# Side-chain requirements for an antibody Fv against a Nocardioides multi-ubiquitin domain-containing protein

A surface that mixes charged and nonpolar side chains poses a double problem. A binder has to cover the hydrophobic groups while offering the neighbouring charges something in exchange for the water they lose. The site considered here, on a multi-ubiquitin domain-containing protein from unclassified Nocardioides, is of this kind: its strands carry aliphatic and aromatic residues alongside arginine, lysine and aspartate, with further residues supplied by loops and a helix.

The target sequence is: MTATATEKHTDDNDNNGNKGHPTKTFTLIINTRKTDWNKEQISYEDLVQIRFPGKVLDETEEVTIAYTRGPKENREGSLTAGRSVYVKNQMTFDVYLTIRS

The starting antibody Fv is: VH: EVQLQESGPSLVKPSQTLSLTCSVTGDSIISTEWSWIRKFPGNKLEYMGYIEYNGSTYYHPSLKSRISITRDTSKNQYYLQLNSVTTEDTATYYCARSGFEYWGQGTSVTVSS VL: DIVLTQSPATLSVTPGDSVSLSCRASQSTDPLLHWYQQKSHESPRLLIKYADELASGIPSRFSGSGSGTDFTLSINSVETEDFGMYFCQQHDSGTYTFGGGTKLEIK

Here is the predicted structure of the unmutated complex.
Amino acid sequence: MTATATEKHTDDNDNNGNKGHPTKTFTLIINTRKTDWNKEQISYEDLVQIRFPGKVLDETEEVTIAYTRGPKENREGSLTAGRSVYVKNQMTFDVYLTIRS
Amino acid sequence: EVQLQESGPSLVKPSQTLSLTCSVTGDSIISTEWSWIRKFPGNKLEYMGYIEYNGSTYYHPSLKSRISITRDTSKNQYYLQLNSVTTEDTATYYCARSGFEYWGQGTSVTVSS
Amino acid sequence: DIVLTQSPATLSVTPGDSVSLSCRASQSTDPLLHWYQQKSHESPRLLIKYADELASGIPSRFSGSGSGTDFTLSINSVETEDFGMYFCQQHDSGTYTFGGGTKLEIK
């Protein structure tokens, strides 16, 4: 009696809810630049600090974040303050600062 | 809608400084990264540099000794200065927003005596 | 530095033909490879971003494919408005470079 069938699914390129697996480094694309990320999620606050290091938003300022190429939990959409999204390799973020009139 | 428009002289003499303005409407120039690109005769494109949300700049190494990119946030404008120009700087100059979905119309600059 | 080599330099076709334009990178730029069209007297127009994502407002006859170092822009059934220059561009490793371009012209 020899080898049994092996599960075809691989988790190497999909960190979608897979707690307890070896920690992966994701490559995220933030405003056309690659950024290494080693967590399963990224927050609005994380992205603001990555794009605008050291920035503290005042009342005239708002950051708009749009994402695409996300995992099945959040394939695309907008990310707002206090929220986070799951990440995937080559997930793409557009992070813009807007000045209120 | 975001719009960009280049302005400046169409003719500059060798050894002088080329000065161009990019006027932006529909977005603030502190929102992201804003770039200068040029196209030479013969259709070769060259990325020149950018200015960031906080005023920091990046310059292509081949231009670093001669280029300056600045801004005036109160006018929502950013500027290109290219010093000590030669005929090899004859090109169409474009301003563009990060992501390169929005470009100005371009301004043709001839460097000639 | 990443060098982008586009081929052919000129491609002569009849409207209605389907064509493929090649861009080869000297090292991997995946997925940070983008395609632009530039017609005479116009600014560049973004067609494809991240190798295969159609930019907003671009007709579906345009498509991008490829990965690693080899990338292709395809135009299914060329229309008369499609003649002009096509450039690939990368901005991996903090550098921004353009390919030398392919001229698409009427046969």

All structures and binding effects described here are computed rather than measured. Antibody residues carry the prefix VH or VL and are numbered sequentially along each chain; residues without a prefix belong to the target. In each round, a script makes one or more substitutions in the parent sequence, the best design up to that point.

## CDR-H1 and CDR-L1

In round 1, our model suggests that VH I30→L has little effect on recognition of the target. The isoleucine, in CDR-H1, rests against target strand residues L97 and I99, whereas leucine only grazes L97. Neighbouring VH S31 gains contact with target Y96, which may offset the loss. The parent sequence is unchanged.

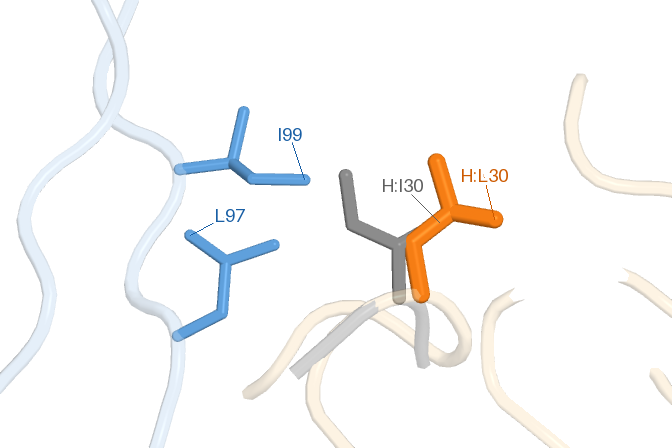
VH I30→L beside target L97 and I99, with the old side chain in gray, the new one in orange and target residues in blue. Here and below, any dashes link polar atoms that lie close in one sampled model; the text goes by what most predictions agree on, which may be fewer bonds.

Swapping in VL D30→S in round 2 is predicted to leave the Fv about as good a binder, and the aspartate stays. Both versions of this CDR-L1 residue form a backbone hydrogen bond to target K34. An interaction made through the main chain plausibly survives a change in side-chain length and charge.

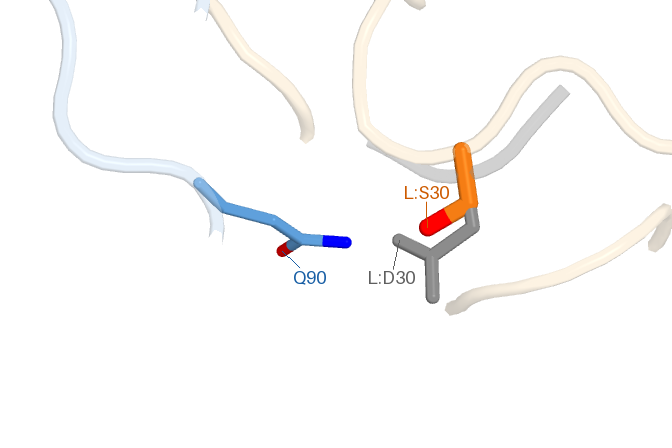
VL D30→S, shown with target Q90.

## CDR-L2 and the target strands

With VL Y50→A in round 3, predicted binding goes down. The CDR-L2 tyrosine lies against target I29 and T92, while alanine offers only a backbone hydrogen bond to R69. A methyl group presumably cannot cover the strand surface that the ring occupies, and the tyrosine is retained.

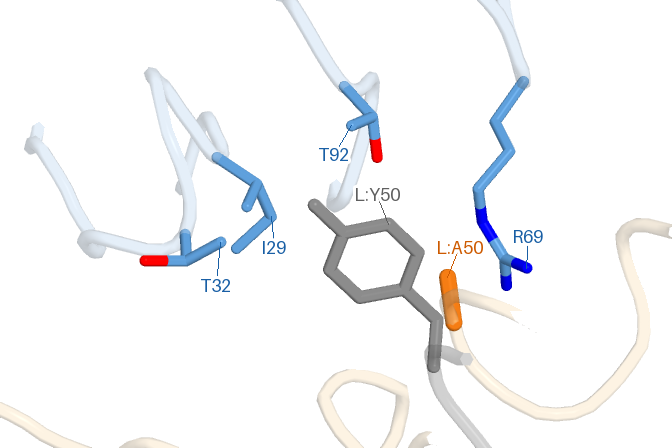
VL Y50→A among target I29, T32, R69 and T92.

As a variant of the parent sequence, the round 4 pair VH G99→N and VL Y50→E is a weaker predicted binder. In CDR-H3, where glycine has no persistent contact, asparagine merely brushes target T32 and Y96. The glutamate forms a salt bridge and a backbone hydrogen bond with R69 and a hydrogen bond with T92, but gives up the ring's packing. Together with round 3, this suggests that polar bonds are a poor exchange for covering I29, although the asparagine may share the cost. Neither substitution is kept.

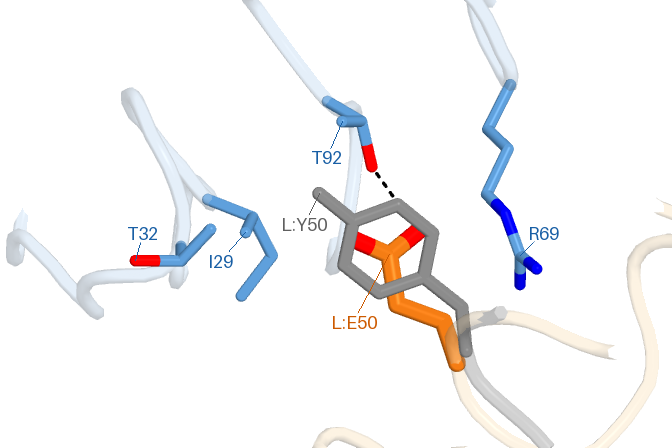
VL Y50→E with target I29, T32, R69 and T92.

## CDR-H2 and the light-chain loops

In round 5, the model suggests that VH S28→P with VH E52→R hinders recognition. In the parent sequence, the CDR-H1 serine lightly touches target I99, and the CDR-H2 glutamate forms a salt bridge with R51 on the target helix. The variant cannot be placed reliably on the target, so its contacts are unknown. Repulsion between arginines is a reasonable explanation, though proline could also distort its loop. Both substitutions are discarded.

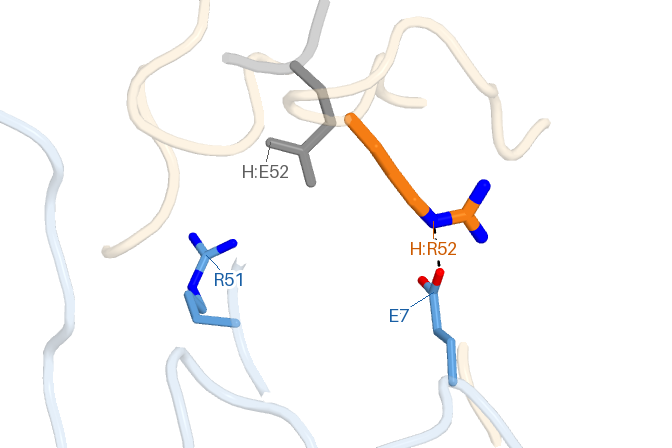
VH E52→R, shown with target E7 and R51.

Introducing VH Y53→F and VL H91→L in round 6 is expected to make the Fv a stronger binder, and both enter the parent sequence. The CDR-H2 phenylalanine preserves the tyrosine's packing against target F52 and P53. In CDR-L3, leucine still lies against T32 but lacks the histidine's hydrogen bond to that residue's backbone.

Contacts also shift elsewhere. Target D94 gains a salt bridge from framework residue VL K49 and a hydrogen bond from VL Y50, and VL E53 meets T68. Meanwhile, L97 loses its packing with VH I30 and its main-chain hydrogen bond with VH S31. The benefit may come from burying less polar side chains or from this closer engagement of VL, and it cannot be assigned to either substitution alone.

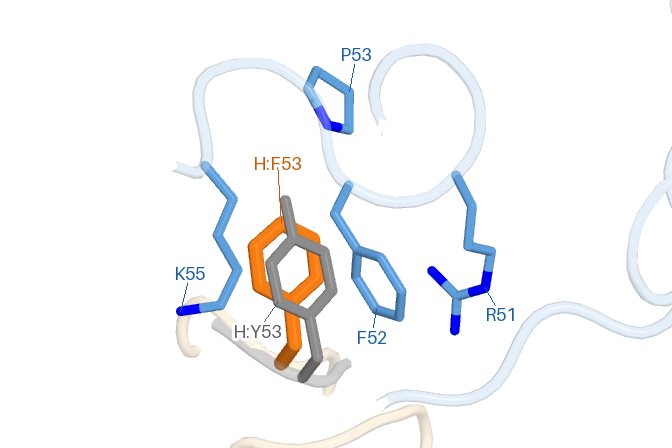
VH Y53→F near target R51, F52, P53 and K55.

When round 7 combines VL L32→R with VL Y50→F, computed binding falls sharply. The CDR-L1 arginine keeps the leucine's contacts with target I29, T32 and K34 and adds a hydrogen bond to the T32 backbone, while VH Y50 gains contact with R33. The phenylalanine, however, retains only T92, losing I29, T32 and the hydrogen bond to D94. Both the missing hydroxyl and a positive charge beside K34 could contribute. The pair is rejected.

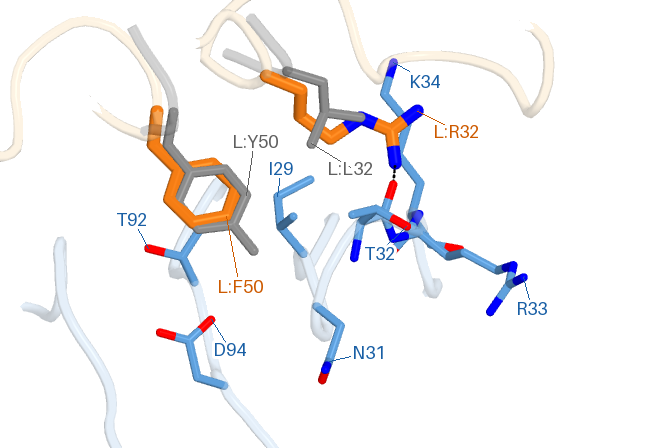
VL Y50→F and VL L32→R among target I29, T32, K34, T92 and D94.

The round 8 variant, VH E52→D with VL D92→H, is modelled as a weaker binder than the parent sequence and is set aside. The shorter acid loses its salt bridge to target R51, which pairs with VH E33 instead. In CDR-L3, histidine replaces the salt bridge to K34 with a hydrogen bond, and the bond between VL Y50 and target D94 also disappears. Poorer charge pairing is a likely cause, but the two positions are not separated here.

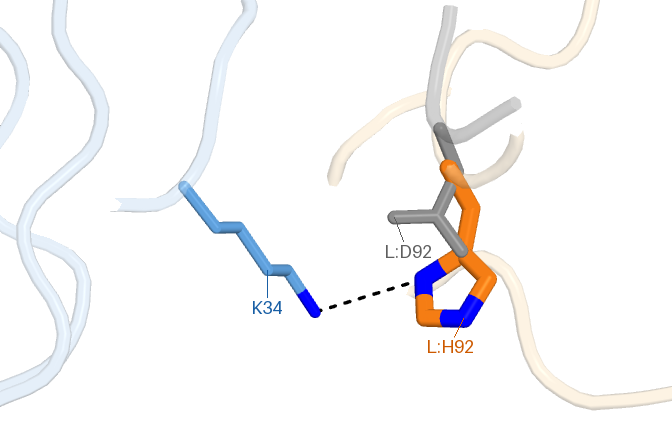
VL D92→H beside target K34.

For round 9, our model indicates that VL Y96→S leaves recognition essentially unchanged. This CDR-L3 tyrosine hydrogen-bonds to target T32 in the current parent sequence, whereas serine makes no lasting contact. VL Y50 loses its bond to D94, but VH I30 and VH S31 recover their earlier interactions with L97, so the changes may balance. The tyrosine remains.

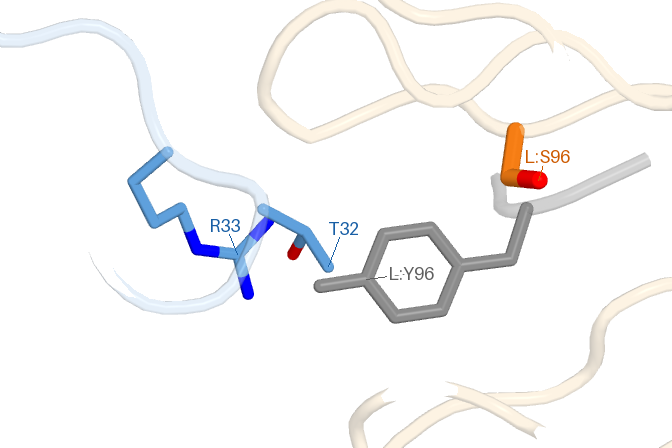
VL Y96→S with target T32 and R33.

## CDR-H3 and the surrounding loops

Swapping in VH G99→L in round 10 is predicted to give a stronger binder. Glycine only skims target Y96, whereas leucine extends from CDR-H3 to lie against N31, D94 and Y96. The contact of VH R97 with target Y96 and the hydrogen bond from VL Y96 to T32 are lost. Because the substitution is made alone, the gain belongs to the leucine, which probably fills space left empty by glycine. It is carried forward.

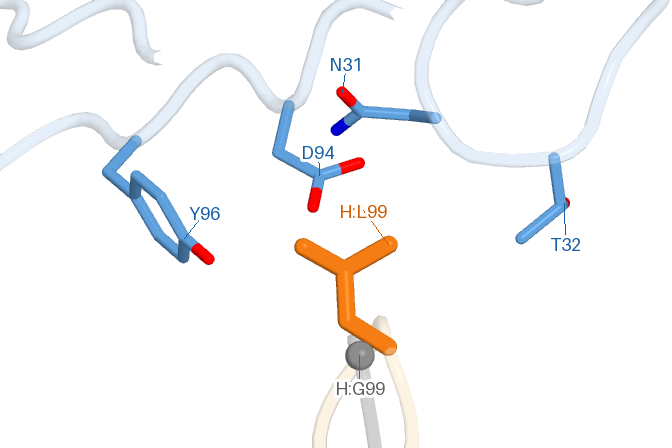
VH G99→L among target N31, T32, D94 and Y96.

With VH S31→G and VL D92→N in round 11, modelled binding declines, and neither is adopted. The serine's packing on target L97 gives way to glancing contacts with F52 and L97, although VH R97 returns to target Y96. Asparagine resembles aspartate in shape but is neutral, and the salt bridge to K34 becomes a hydrogen bond. The parallel with round 8 suggests that this charge matters, though glycine may also loosen CDR-H1.

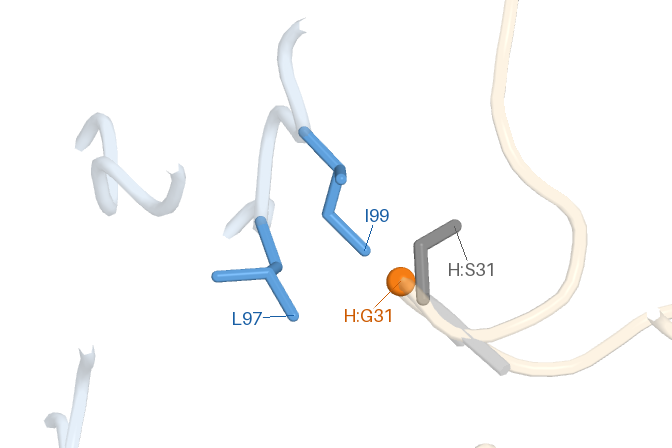
VH S31→G near target L97 and I99.

Relative to the parent sequence, the round 12 combination of VH L99→Q and VL P31→D is a far weaker predicted binder. Glutamine contacts target T32 in place of N31, D94 and Y96. In CDR-L1, aspartate trades the proline's packing on I29 and Q90 for a salt bridge with R69. VH D27 and VH I30 gain contacts with target Y96 and L97, respectively, but VL L32 and VL Y50 no longer pack against T32, and VL K49 loses its salt bridge to D94. Polar groups at these nonpolar positions appear to disturb the wider interface, and both are dropped.

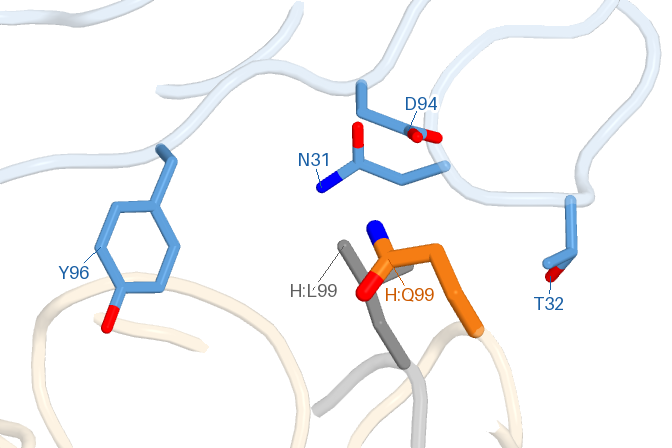
VH L99→Q with target N31, T32, D94 and Y96.

## The basic residues and the surface around target I29

In round 13, the calculations suggest that VH Y50→D with VH E52→D makes little difference to recognition. In CDR-H2, VH D50 turns the tyrosine's hydrogen bond with target R33 into a salt bridge, while VH D52 loses the glutamate's bridges to R33 and R51. VH E33 switches from R33 to R51, and hydrogen bonds appear from the VL D30 backbone to Q90 and from VL Y96 to T32. Each arginine thus retains an acidic partner, which may explain the tolerance. The parent sequence stands.

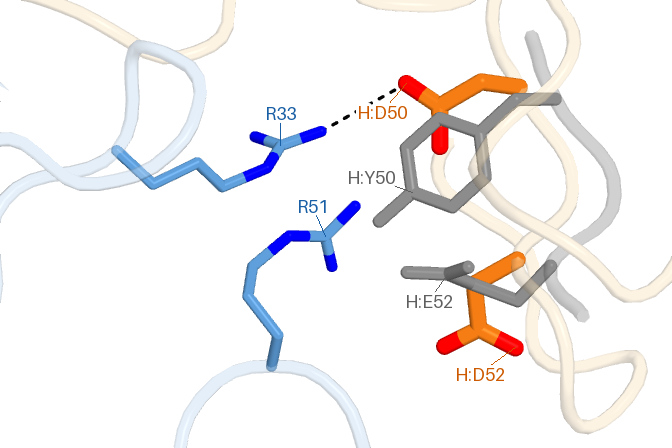
VH E52→D and VH Y50→D beside target R33 and R51.

Introducing VL P31→I and VL L32→I in round 14 is expected to strengthen binding, and the pair joins the parent sequence. VL I31 keeps the proline's contacts with target I29 and Q90 and also reaches R69. VL I32 covers I29, T32 and K34, as leucine does. Branched aliphatic side chains seem to suit this surface, perhaps helped by contact with the hydrocarbon portion of R69, but their separate contributions are unresolved.

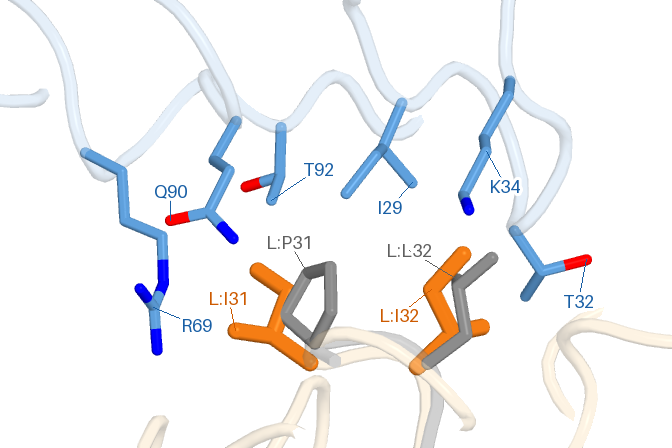
VL P31→I and VL L32→I among target I29, T32, K34, R69, Q90 and T92.

With VL D92→Y and VL Y96→F in round 15, predicted binding drops steeply. Tyrosine forfeits the aspartate's salt bridge to target K34 and finds no stable partner. Phenylalanine cannot make the hydrogen bond to R33 and only grazes T32, while R51 passes from VH E52 to VH E33. Since an earlier parent sequence tolerates serine in place of VL Y96, the change at VL D92 is the likelier cause, though it is not isolated. Neither substitution is retained.

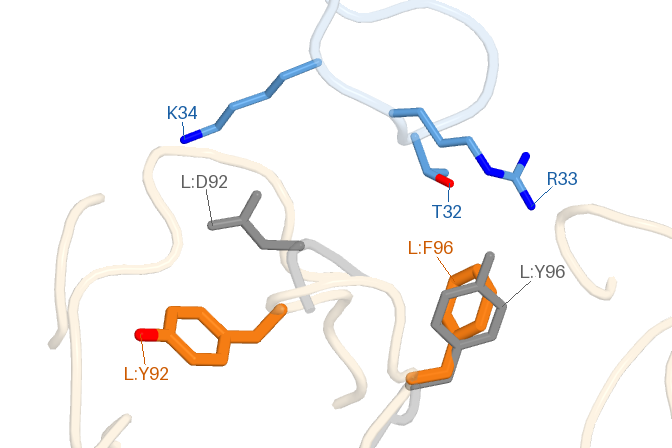
VL Y96→F and VL D92→Y with target T32, R33 and K34.

## The heavy chain around target R51, F52 and P53

As a variant of the parent sequence, VH F53→W in round 16 is predicted to bind about equally well. Tryptophan keeps the contact with target F52 and exchanges P53 for K55. The site apparently accommodates a larger ring without rewarding it, and phenylalanine stays.

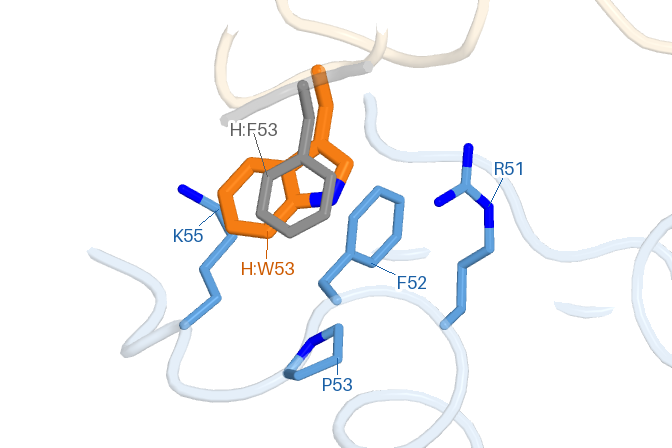
VH F53→W near target R51, F52, P53 and K55.

In round 17, our model suggests that VH T32→W impairs recognition. The CDR-H1 threonine hydrogen-bonds to target R51. Tryptophan instead lies against Y96 and L97 and bonds to the L97 backbone, while VH I30 loses contact with I99. The new contacts apparently fail to repay the lost interactions or the cost of accommodating a bulky ring, so threonine is kept.

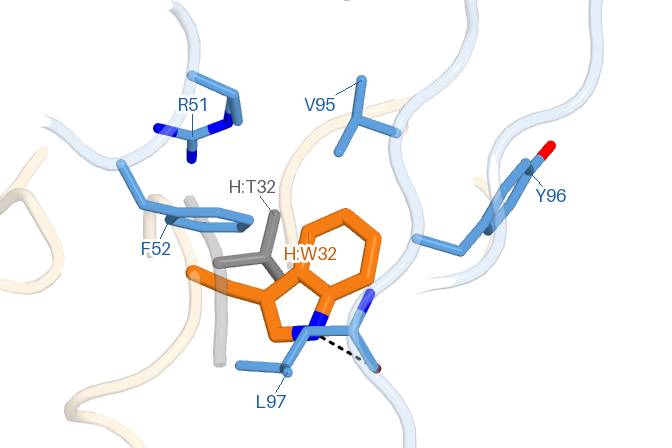
VH T32→W among target R51, F52, V95, Y96 and L97.

Swapping in VH F53→V in round 18 is predicted to leave a weaker binder. Valine touches target F52 but no longer reaches P53, and VL Y50 loses its packing against D94. Given that tyrosine, phenylalanine and tryptophan all extend beyond F52, valine is probably too short to span this loop. The substitution is not adopted.

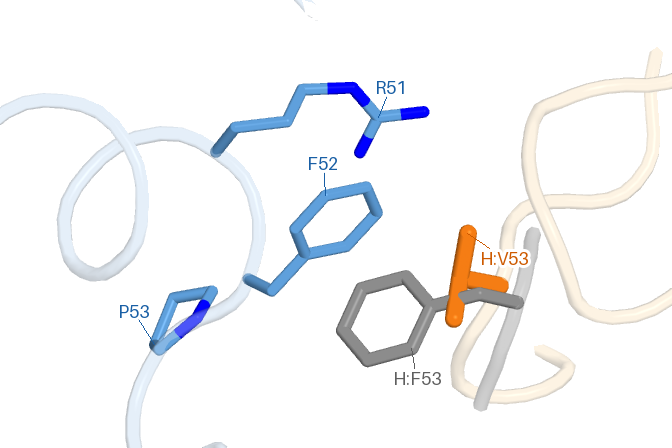
VH F53→V beside target R51, F52 and P53.

## The interface as a whole

The best design is the one from round 14, which carries VH Y53→F, VH G99→L, VL P31→I, VL L32→I and VL H91→L. It is predicted to bind far better than the starting Fv, and its interface is modelled with confidence.

Its sequence is: VH: EVQLQESGPSLVKPSQTLSLTCSVTGDSIISTEWSWIRKFPGNKLEYMGYIEFNGSTYYHPSLKSRISITRDTSKNQYYLQLNSVTTEDTATYYCARSLFEYWGQGTSVTVSS VL: DIVLTQSPATLSVTPGDSVSLSCRASQSTDIILHWYQQKSHESPRLLIKYADELASGIPSRFSGSGSGTDFTLSINSVETEDFGMYFCQQLDSGTYTFGGGTKLEIK

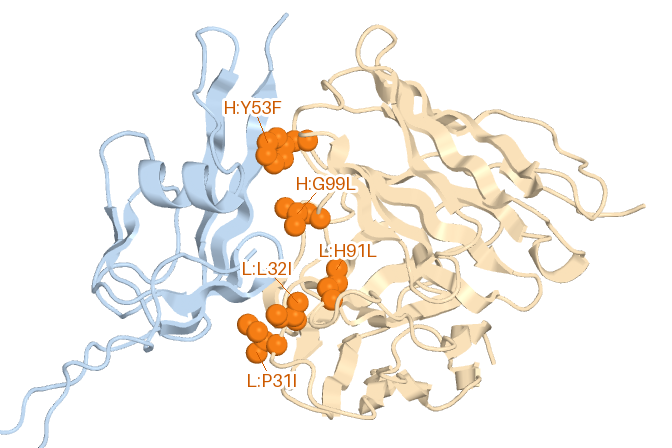
The whole final complex, with the target in pale blue, the Fv in pale orange and side chains that differ from the start as orange spheres.

The predictions favor nonpolar coverage of the target's strands and adjoining loops. Leucine at VH 99, against target N31, D94 and Y96, has the most direct support. Isoleucines at VL 31 and VL 32 around I29, and leucine at VL 91 against T32, are supported by paired substitutions. Aromatic rings are preferred at VH 53, over F52 and P53, and at VL 50, where tyrosine both covers I29 and T92 and hydrogen-bonds to D94.

Around this packing, the models favor complementary polar groups: aspartate at VL 92 for target K34, a small hydrogen-bonding residue at VH 32 for R51, and acids at VH 33 and VH 52 for R33 and R51, although another arrangement of acids serves about as well. VH 30, VL 30 and VL 96 each tolerate the single substitution tried there.

The predictions argue against shrinking the rings at VL 50 or VH 53 and against a bulky residue at VH 32. With less certainty, because the evidence comes from pairs, they also disfavor removing the charge at VL 92, placing arginine beside target K34 or R51, and trading hydrophobic packing for polar contacts, even when a new salt bridge results.